# Side-chain swaps in a nanobody against a YaaL family protein

The target was a YaaL family protein from Bacillota.

Target sequence: MVYSQFSLAEDQVVEESPAEDLGTLIEQARQEWLNAKAYFDSVDDPDLVDYAVYSVEAAERKYMYLLKKAKDGLKPAGG

Starting nanobody, numbered sequentially along its chain: QVQLVESGGGVVQPGRSLRLSCAASGSTDDIIYMGWYRQAPGKQRELVASIYIITGNTNYADSVKGRFTISRDNSKNTMYLQMNSLKPEDTAVYYCYAEGISEDGGRPPFLAHYWGQGTQVTVSS

Predicted complex (target, then binder):
């Protein structure tokens, strides 16, 4: 089922590639990181502090990973 | 460790232009994201424009879209904000901002952030 759809996609390869999808993912990850920091800044409950810290660190690691992936995968021709 | 120094602020009349500069020094190869924030008296700091160094993707606040342009020098140590058609509402302290990935120091890589000292832009008749 899914395989037959991809075998007919050759004509669509000429159109816009999903390279900007990574750029969208990077921006989303940055926004998630900013949201996690805002939550950490607002938390008053001692039982939630560790959760808030780990949430910021996880979001930061995702953001850094996507930036590294962009650096490794896009190797700019002019740059 | 990165240092950021802004320049180019001033007092101008509505409808005029200014070009802000942000000179970066230190571990500038670590920088992966740069931008301009602004803060008017009594208001929260807000993003004005930003650029991802690796992809070149830019973002603009809706209030400046079509009027402001972020760019970088070929040396890649200086970022600019071209500010056209300035309005009184653009009056603020403008801050240069950067994020870098730091790998040295015997610890796992971490995301560092850096701020400039700010430059005043006043749009007034």
């Amino acid at each position: 089922m899914v395989y037959s759809q991809f075998s007919l996609a050759e004509d669509q390869v000429v159109e816009e590639s999903p390279a900007e999808d990574l750029g969208t993912l990077i921006e989303q990850a940055r926004q998630e990181w900013l949201n996690a920091k805002a939550y950490f800044d607002s938390v008053d409950d001692p039982d939630l502090v560790d959760y808030a810290v780990y949430s910021v660190e996880a979001a930061e690691r995702k953001y850094m990973y996507l930036l590294k992936k962009a650096k490794d995968g896009l190797k700019p021709a002019g740059g | 460790q990165v240092q950021l120094v802004e320049s180019g602020g001033g007092v101008v009349q509505p409808g005029r232009s200014l070009r802000l500069s942000c000179a970066a020094s230190g571990s500038t190869d670590d920088i992966i994201y740069m931008g301009w924030y602004r803060q008017a008296p009594g208001k929260q700091r807000e993003l004005v424009a930003s650029i991802y160094i690796i992809t070149g993707n830019t973002n603009y606040a809706d209030s400046v879209k079509g009027r402001f342009t972020i760019s970088r020098d070929n040396s890649k140590n200086t970022m600019y904000l071209q500010m056209n058609s300035l309005k009184p509402e653009d009056t603020a302290v403008y801050y240069c901002y950067a994020e870098g990935i730091s790998e040295d120091g015997g610890r796992p890589p971490f995301l560092a952030h850096y701020w400039g000292q700010g430059t005043q832009v006043t749009v007034s008749s």

All structures and binding effects were computed predictions; nothing was measured.

## Round 1: glycine in place of Ile32, arginine in place of Pro108

Binder Ile32 (CDR1) rested against target Leu67, and Pro108 (CDR3) grazed target Arg61. Our model estimated that the swaps boosted binding, making this the running best. Gly32 hardly reached Leu67, while Arg108 lay against Arg61 despite their like charges. These contacts did not explain the gain.

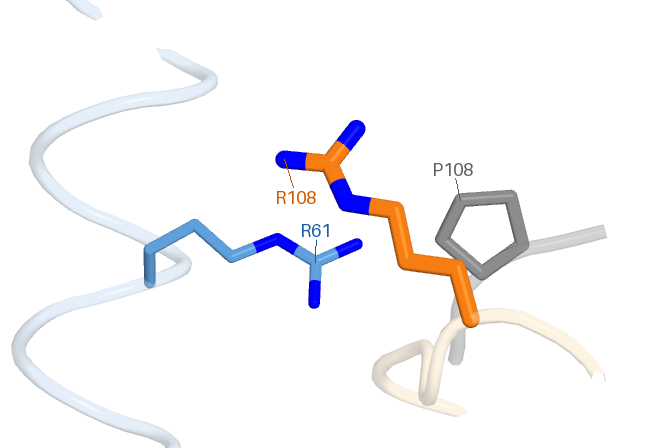
Arginine (orange) in place of Pro108 (gray), beside target Arg61 (blue). Only one of the repeated predictions is pictured each time, with dashes for its possible hydrogen bonds; the text follows the consensus of the predictions, so the two can differ.

## Round 2: leucine in place of Glu99, asparagine in place of Glu103

In CDR3, Glu99 formed a salt bridge with target Arg30, hydrogen-bonded to target Tyr63 and touched target Trp33; Glu103 skimmed target Lys68. The predicted change in binding was a large decrease. No reliable pose emerged, plausibly because leucine supplies neither of Glu99's polar interactions.

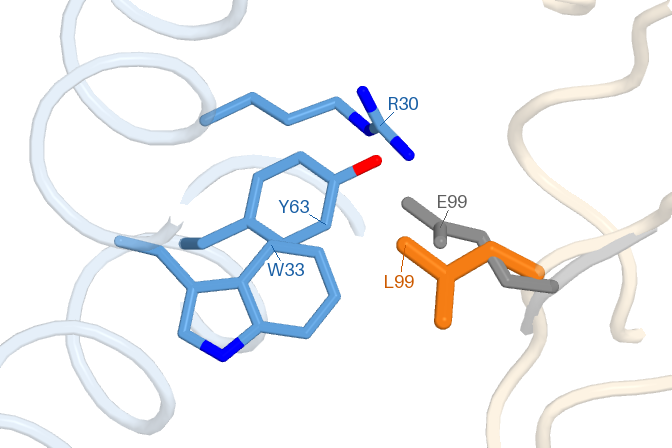
Leucine in place of Glu99, overlaid on the earlier pose with target Arg30, Trp33 and Tyr63.

## Round 3: alanine in place of Ile54, glutamate in place of Pro109

Ile54 (CDR2) contacted target Ala70, Lys71 and Leu74; Pro109 made a backbone hydrogen bond to target Arg61. Predicted affinity improved, and both swaps were kept. Ala54 still met Ala70 and Leu74. Glu109 retained the backbone bond and added a salt bridge to target Lys68, a possible contributor.

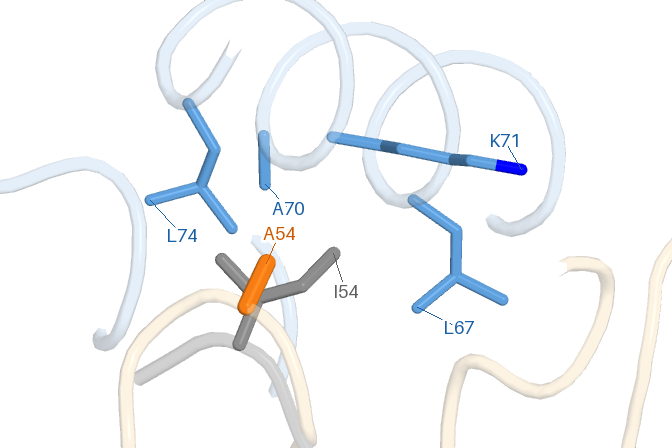
Alanine in place of Ile54, near target Ala70, Lys71 and Leu74.

## Round 4: phenylalanine in place of Tyr33, leucine in place of Ala54

Binder Tyr33 lay against target Arg30 and hydrogen-bonded to it; Ala54 touched target Ala70 and Leu74. The modelled variant seemed a weaker binder. Leu54 additionally reached target Leu22, but Phe33 lacked the bonding hydroxyl, and binder Tyr52 lost its bond to target Glu27. Polar losses may have outweighed the extra packing.

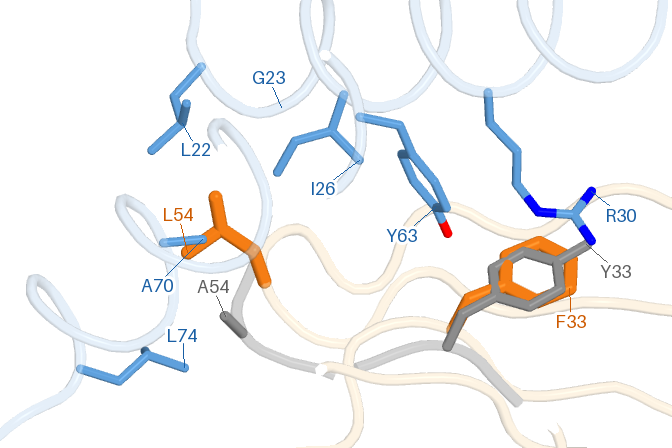
Swapped-in Phe33 and Leu54, with target Leu22, Arg30, Ala70 and Leu74.

## Round 5: isoleucine in place of Leu111, glutamate in place of His113

Leu111 nestled among target Trp33, Glu60, Tyr63 and Met64; His113 also touched Trp33. Binding probably improved, by the model's estimate, and both swaps joined the running best. Ile111 kept that packing and made a backbone hydrogen bond to Glu60. Glu113 gained a salt bridge to target Lys37, suggesting better charge matching.

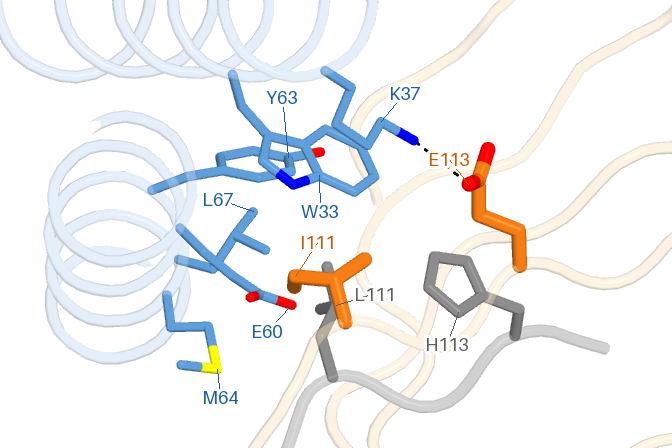
Swapped-in Ile111 and Glu113, with target Trp33, Lys37, Glu60 and Met64.

## Round 6: leucine in place of Ala54, alanine in place of Arg108

Ala54 touched target Ala70; Arg108 paired with target Glu57, near Arg61. With these swaps, predicted binding was greatly reduced. Leu54 met target Leu67 and Lys71, Ala108 met target Met64, and binder Asp29 and Glu109 lost backbone hydrogen bonds, suggesting an unfavorable shift in seating.

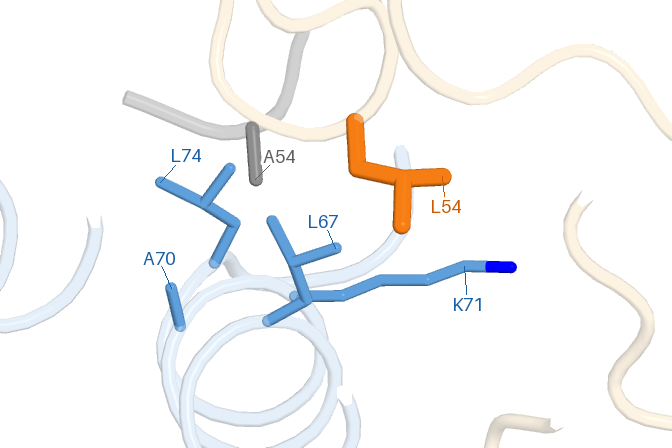
Leucine in place of Ala54, near target Leu67, Ala70 and Lys71.

## Round 7: arginine in place of Tyr52, tyrosine in place of Glu99

Tyr52 covered target Ile26, Glu27 and Arg30, hydrogen-bonding to Glu27; Glu99 paired with Arg30. Our model estimated sharply diminished binding and could not place the nanobody reliably. Removing an acid while adding positive charge near Arg30 was a plausible cause.

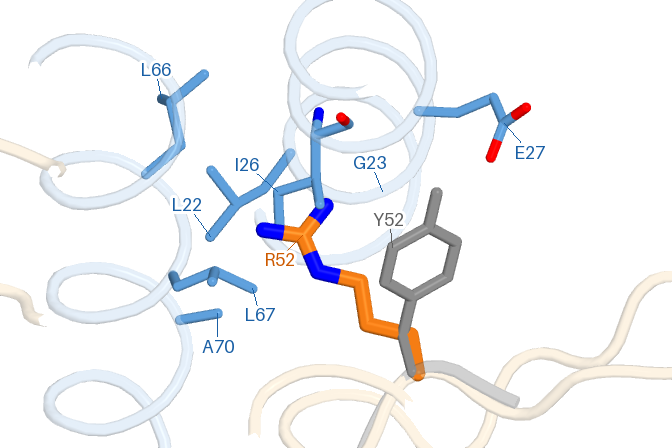
Arginine in place of Tyr52, overlaid on the earlier pose with target Ile26 and Glu27.

## Round 8: aspartate in place of Tyr33, arginine in place of Glu99

Both original binder residues held target Arg30. The computed change was a steep fall in binding. Asp33 took over the salt bridge and the hydrogen bond to target Tyr63, but Arg99 sat close to Arg30, probably repelling it.

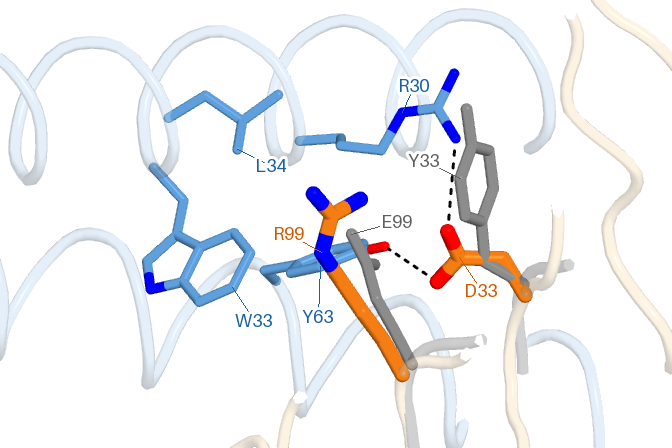
Swapped-in Asp33 and Arg99, with target Arg30, Trp33 and Tyr63.

## Round 9: isoleucine in place of Phe110, lysine in place of Ile111

Phe110 brushed target Glu60, Arg61 and Met64; Ile111 covered the patch around target Trp33 and Met64. Predicted affinity was severely compromised. The pose changed, with Ile110 against Trp33 and Lys111 lacking a stable partner. The largely hydrophobic patch likely disfavored a charge.

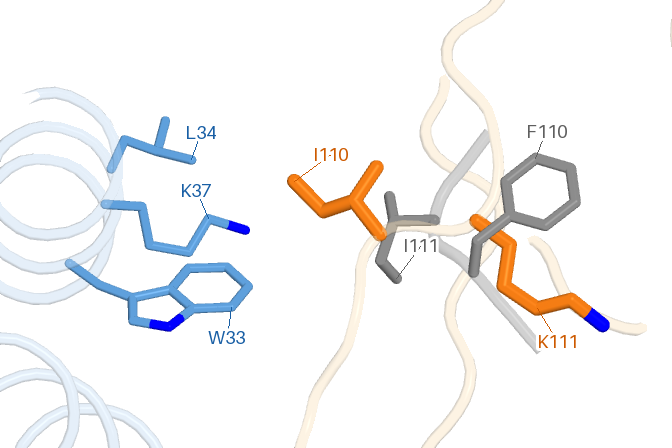
Swapped-in Ile110 and Lys111, with target Trp33 and Lys37 and the old binder overlaid on the new pose.

## Round 10: leucine in place of Tyr52, arginine in place of Ile111

Tyr52 hydrogen-bonded to target Glu27, and Ile111 occupied the hydrophobic patch. Modelled in complex, the variant appeared to bind more weakly. Leu52 lost the bond; Arg111 paired with target Glu60 but left target Tyr63. Binder Glu99 and Glu113 also parted from target Trp33, so the salt bridge perhaps could not offset lost packing.

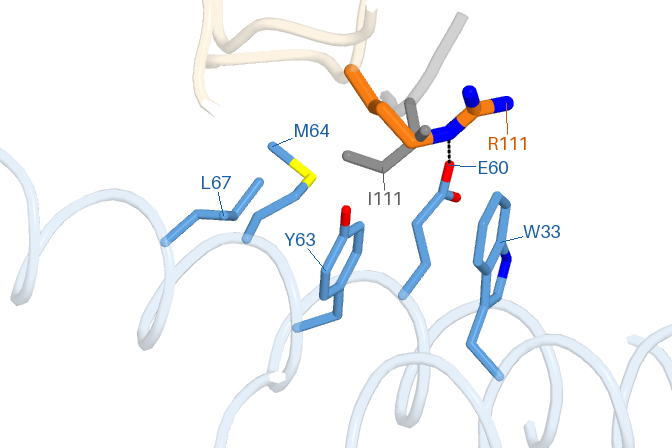
Arginine in place of Ile111, among target Trp33, Glu60, Tyr63 and Met64.

## Round 11: leucine in place of Ala54, tyrosine in place of Glu109

Ala54 met target Ala70, and Glu109 paired with target Lys68. Binding probably deteriorated, according to the prediction. Leu54 touched more of the target helix and Tyr109 kept the backbone bond, but the missing salt bridge may have mattered more.

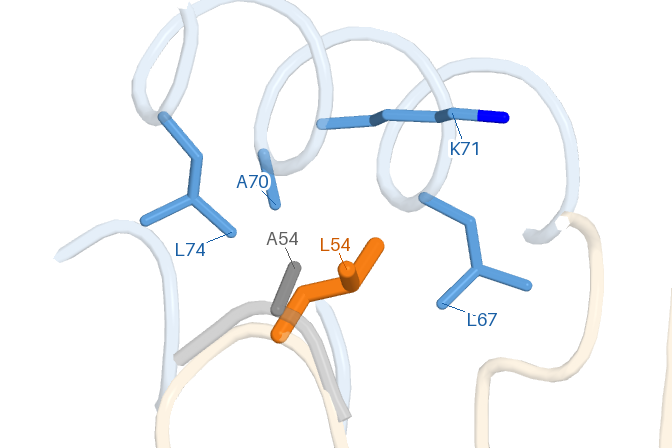
Leucine in place of Ala54, with target Leu67, Ala70, Lys71 and Leu74.

## Round 12: leucine in place of Ala54, glutamine in place of Glu99

Ala54 contacted target Ala70; Glu99 engaged target Arg30, Trp33 and Tyr63. With both swaps applied, expected binding was much reduced. Leu54 additionally reached target Lys71. Gln99, similar in shape but neutral, kept Trp33 and Tyr63 and lost Arg30. This implicated the charge, although leucine could have contributed.

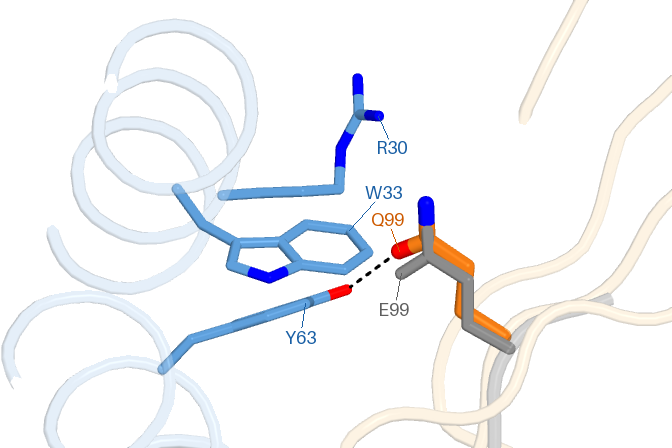
Glutamine in place of Glu99, with target Arg30, Trp33 and Tyr63.

## Round 13: asparagine in place of Gly32, glycine in place of Arg108

Gly32 grazed target Leu67; Arg108 lay near target Glu57 and Arg61. Our model estimated essentially unchanged binding, and the running best stood. Asn32 leaned on Leu67, while Gly108 made no lasting contact. Arg108's attraction and repulsion may have roughly cancelled.

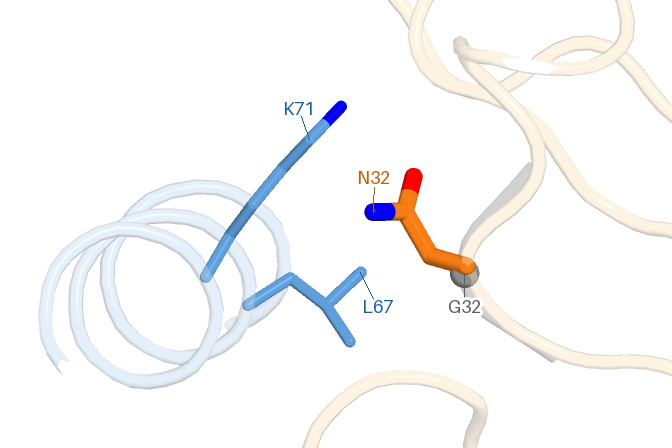
Asparagine in place of Gly32, near target Leu67 and Lys71.

## Round 14: isoleucine in place of Tyr33, serine in place of Phe110

Tyr33 hydrogen-bonded to target Arg30, whereas Phe110 scarcely met the target. The predicted change in binding was a decrease. Ser110 stayed peripheral, and Ile33 touched Arg30 without bonding, again suggesting that the hydroxyl mattered.

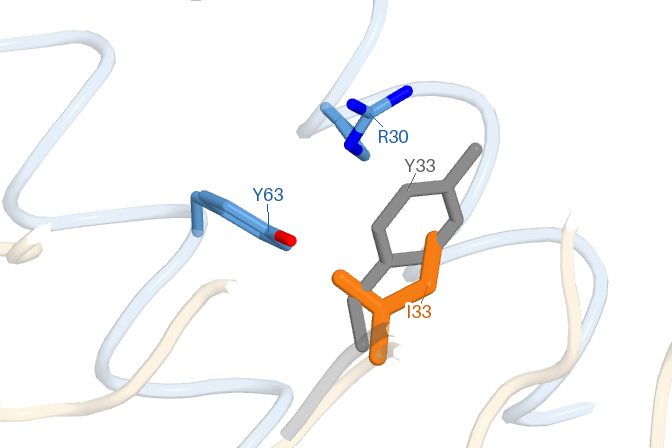
Isoleucine in place of Tyr33, with target Arg30 and Tyr63.

## Round 15: isoleucine in place of both Tyr52 and Thr55

Tyr52 contacted target Ile26, Glu27 and Arg30; Thr55 skimmed target Gly23, Ile26 and Ala70. Predicted affinity was about unaltered, and neither swap was kept. Ile52 rested on Gly23, Ile26 and Glu27, and Ile55 on Ala70, perhaps compensating for the lost hydrogen bond to Glu27.

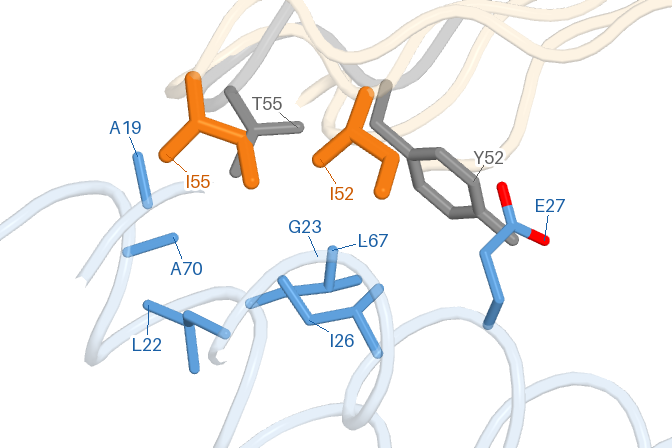
Swapped-in Ile52 and Ile55, with target Gly23, Ile26, Glu27 and Ala70.

## Round 16: tyrosine in place of Arg108, leucine in place of Phe110

Arg108 paired with target Glu57, while Phe110 made only glancing contacts. The modelled variant was seemingly a weaker binder. Tyr108 spread across target Met64, Leu67, Lys68 and Lys71, and Leu110 reached the hydrophobic patch. Binder Asp29 and Glu109 lost backbone bonds, so new packing may have displaced better interactions.

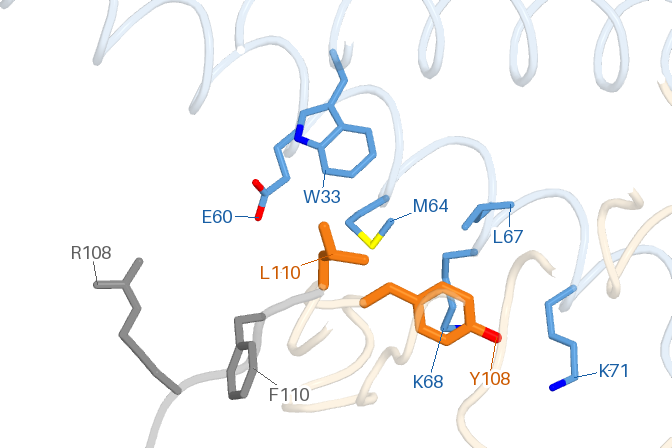
Swapped-in Tyr108 and Leu110, with target Trp33, Met64 and Lys68 and the old binder overlaid on the new pose.

## Round 17: proline in place of Asn57, lysine in place of Glu99

Asn57 brushed target Gly23, and Glu99 paired with target Arg30. In the model, binding probably deteriorated severely. No dependable pose was found. Charge reversal beside Arg30 was a likely cause, though proline might also have distorted CDR2.

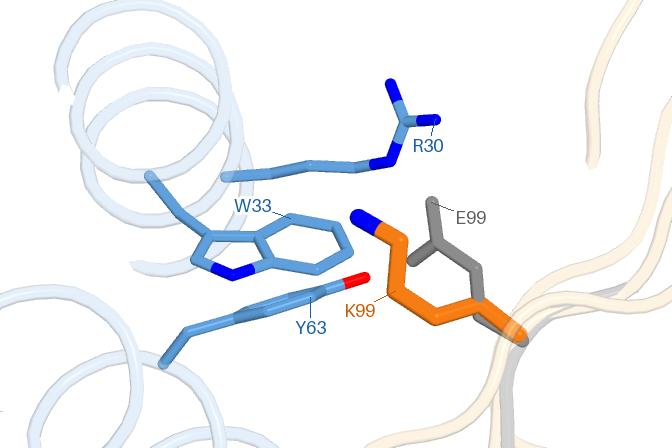
Lysine in place of Glu99, overlaid on the earlier pose with target Arg30, Trp33 and Tyr63.

## Round 18: lysine in place of Gly32, tryptophan in place of Tyr33

Gly32 skimmed target Leu67, and Tyr33 hydrogen-bonded to target Arg30. With these swaps, computed binding was reduced. The tryptophan touched Arg30 without bonding, and Lys32 met Leu67 but approached the like-charged target Lys71. Either could have hurt.

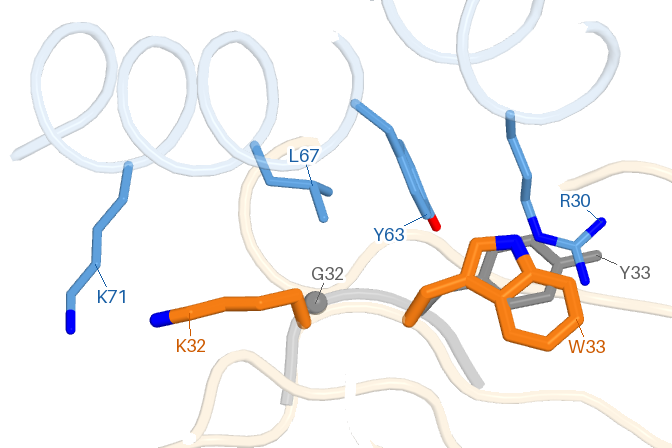
Swapped-in binder Lys32 and Trp33, with target Arg30, Leu67 and Lys71.

## The final design and what the predictions favored

The design from round 5 was the overall best, with a confidently modelled interface and far better predicted binding than the start. It carried Gly32, Ala54, Arg108, Glu109, Ile111 and Glu113.

Final sequence: QVQLVESGGGVVQPGRSLRLSCAASGSTDDIGYMGWYRQAPGKQRELVASIYIATGNTNYADSVKGRFTISRDNSKNTMYLQMNSLKPEDTAVYYCYAEGISEDGGRREFIAEYWGQGTQVTVSS

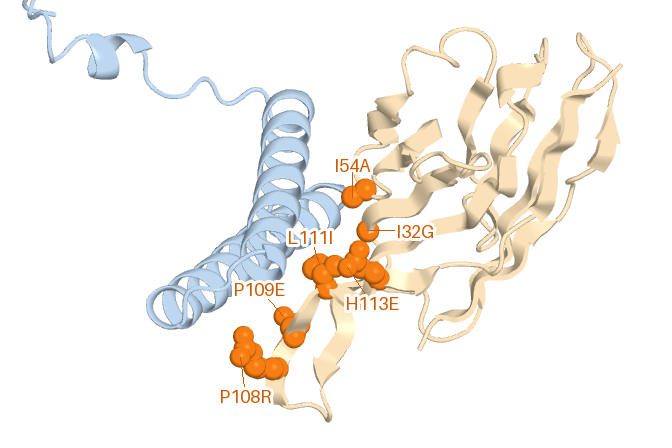
The final complex, with the target pale blue, the binder pale orange and changed side chains as orange spheres.

Because swaps came in pairs, individual preferences remained inferences. The predictions favored acidic Glu99 and hydrogen-bonding Tyr33 on the binder, both holding target Arg30; every variant lacking Glu99 fared far worse. They also favored aliphatic Ile111 against target Trp33, Tyr63 and Met64, with acids at binder positions 109 and 113 facing target Lys68 and Lys37.

Binder position 52 suited tyrosine against target Ile26 and Glu27, or isoleucine when accompanied by Ile55, while positions 32 and 108 tolerated some change. Small Ala54 was the safer choice, since every pair containing Leu54 lost ground. The predictions argued against neutral or positive residues at 99, positive charge at 111, and extra packing gained at the expense of established salt bridges and backbone hydrogen bonds.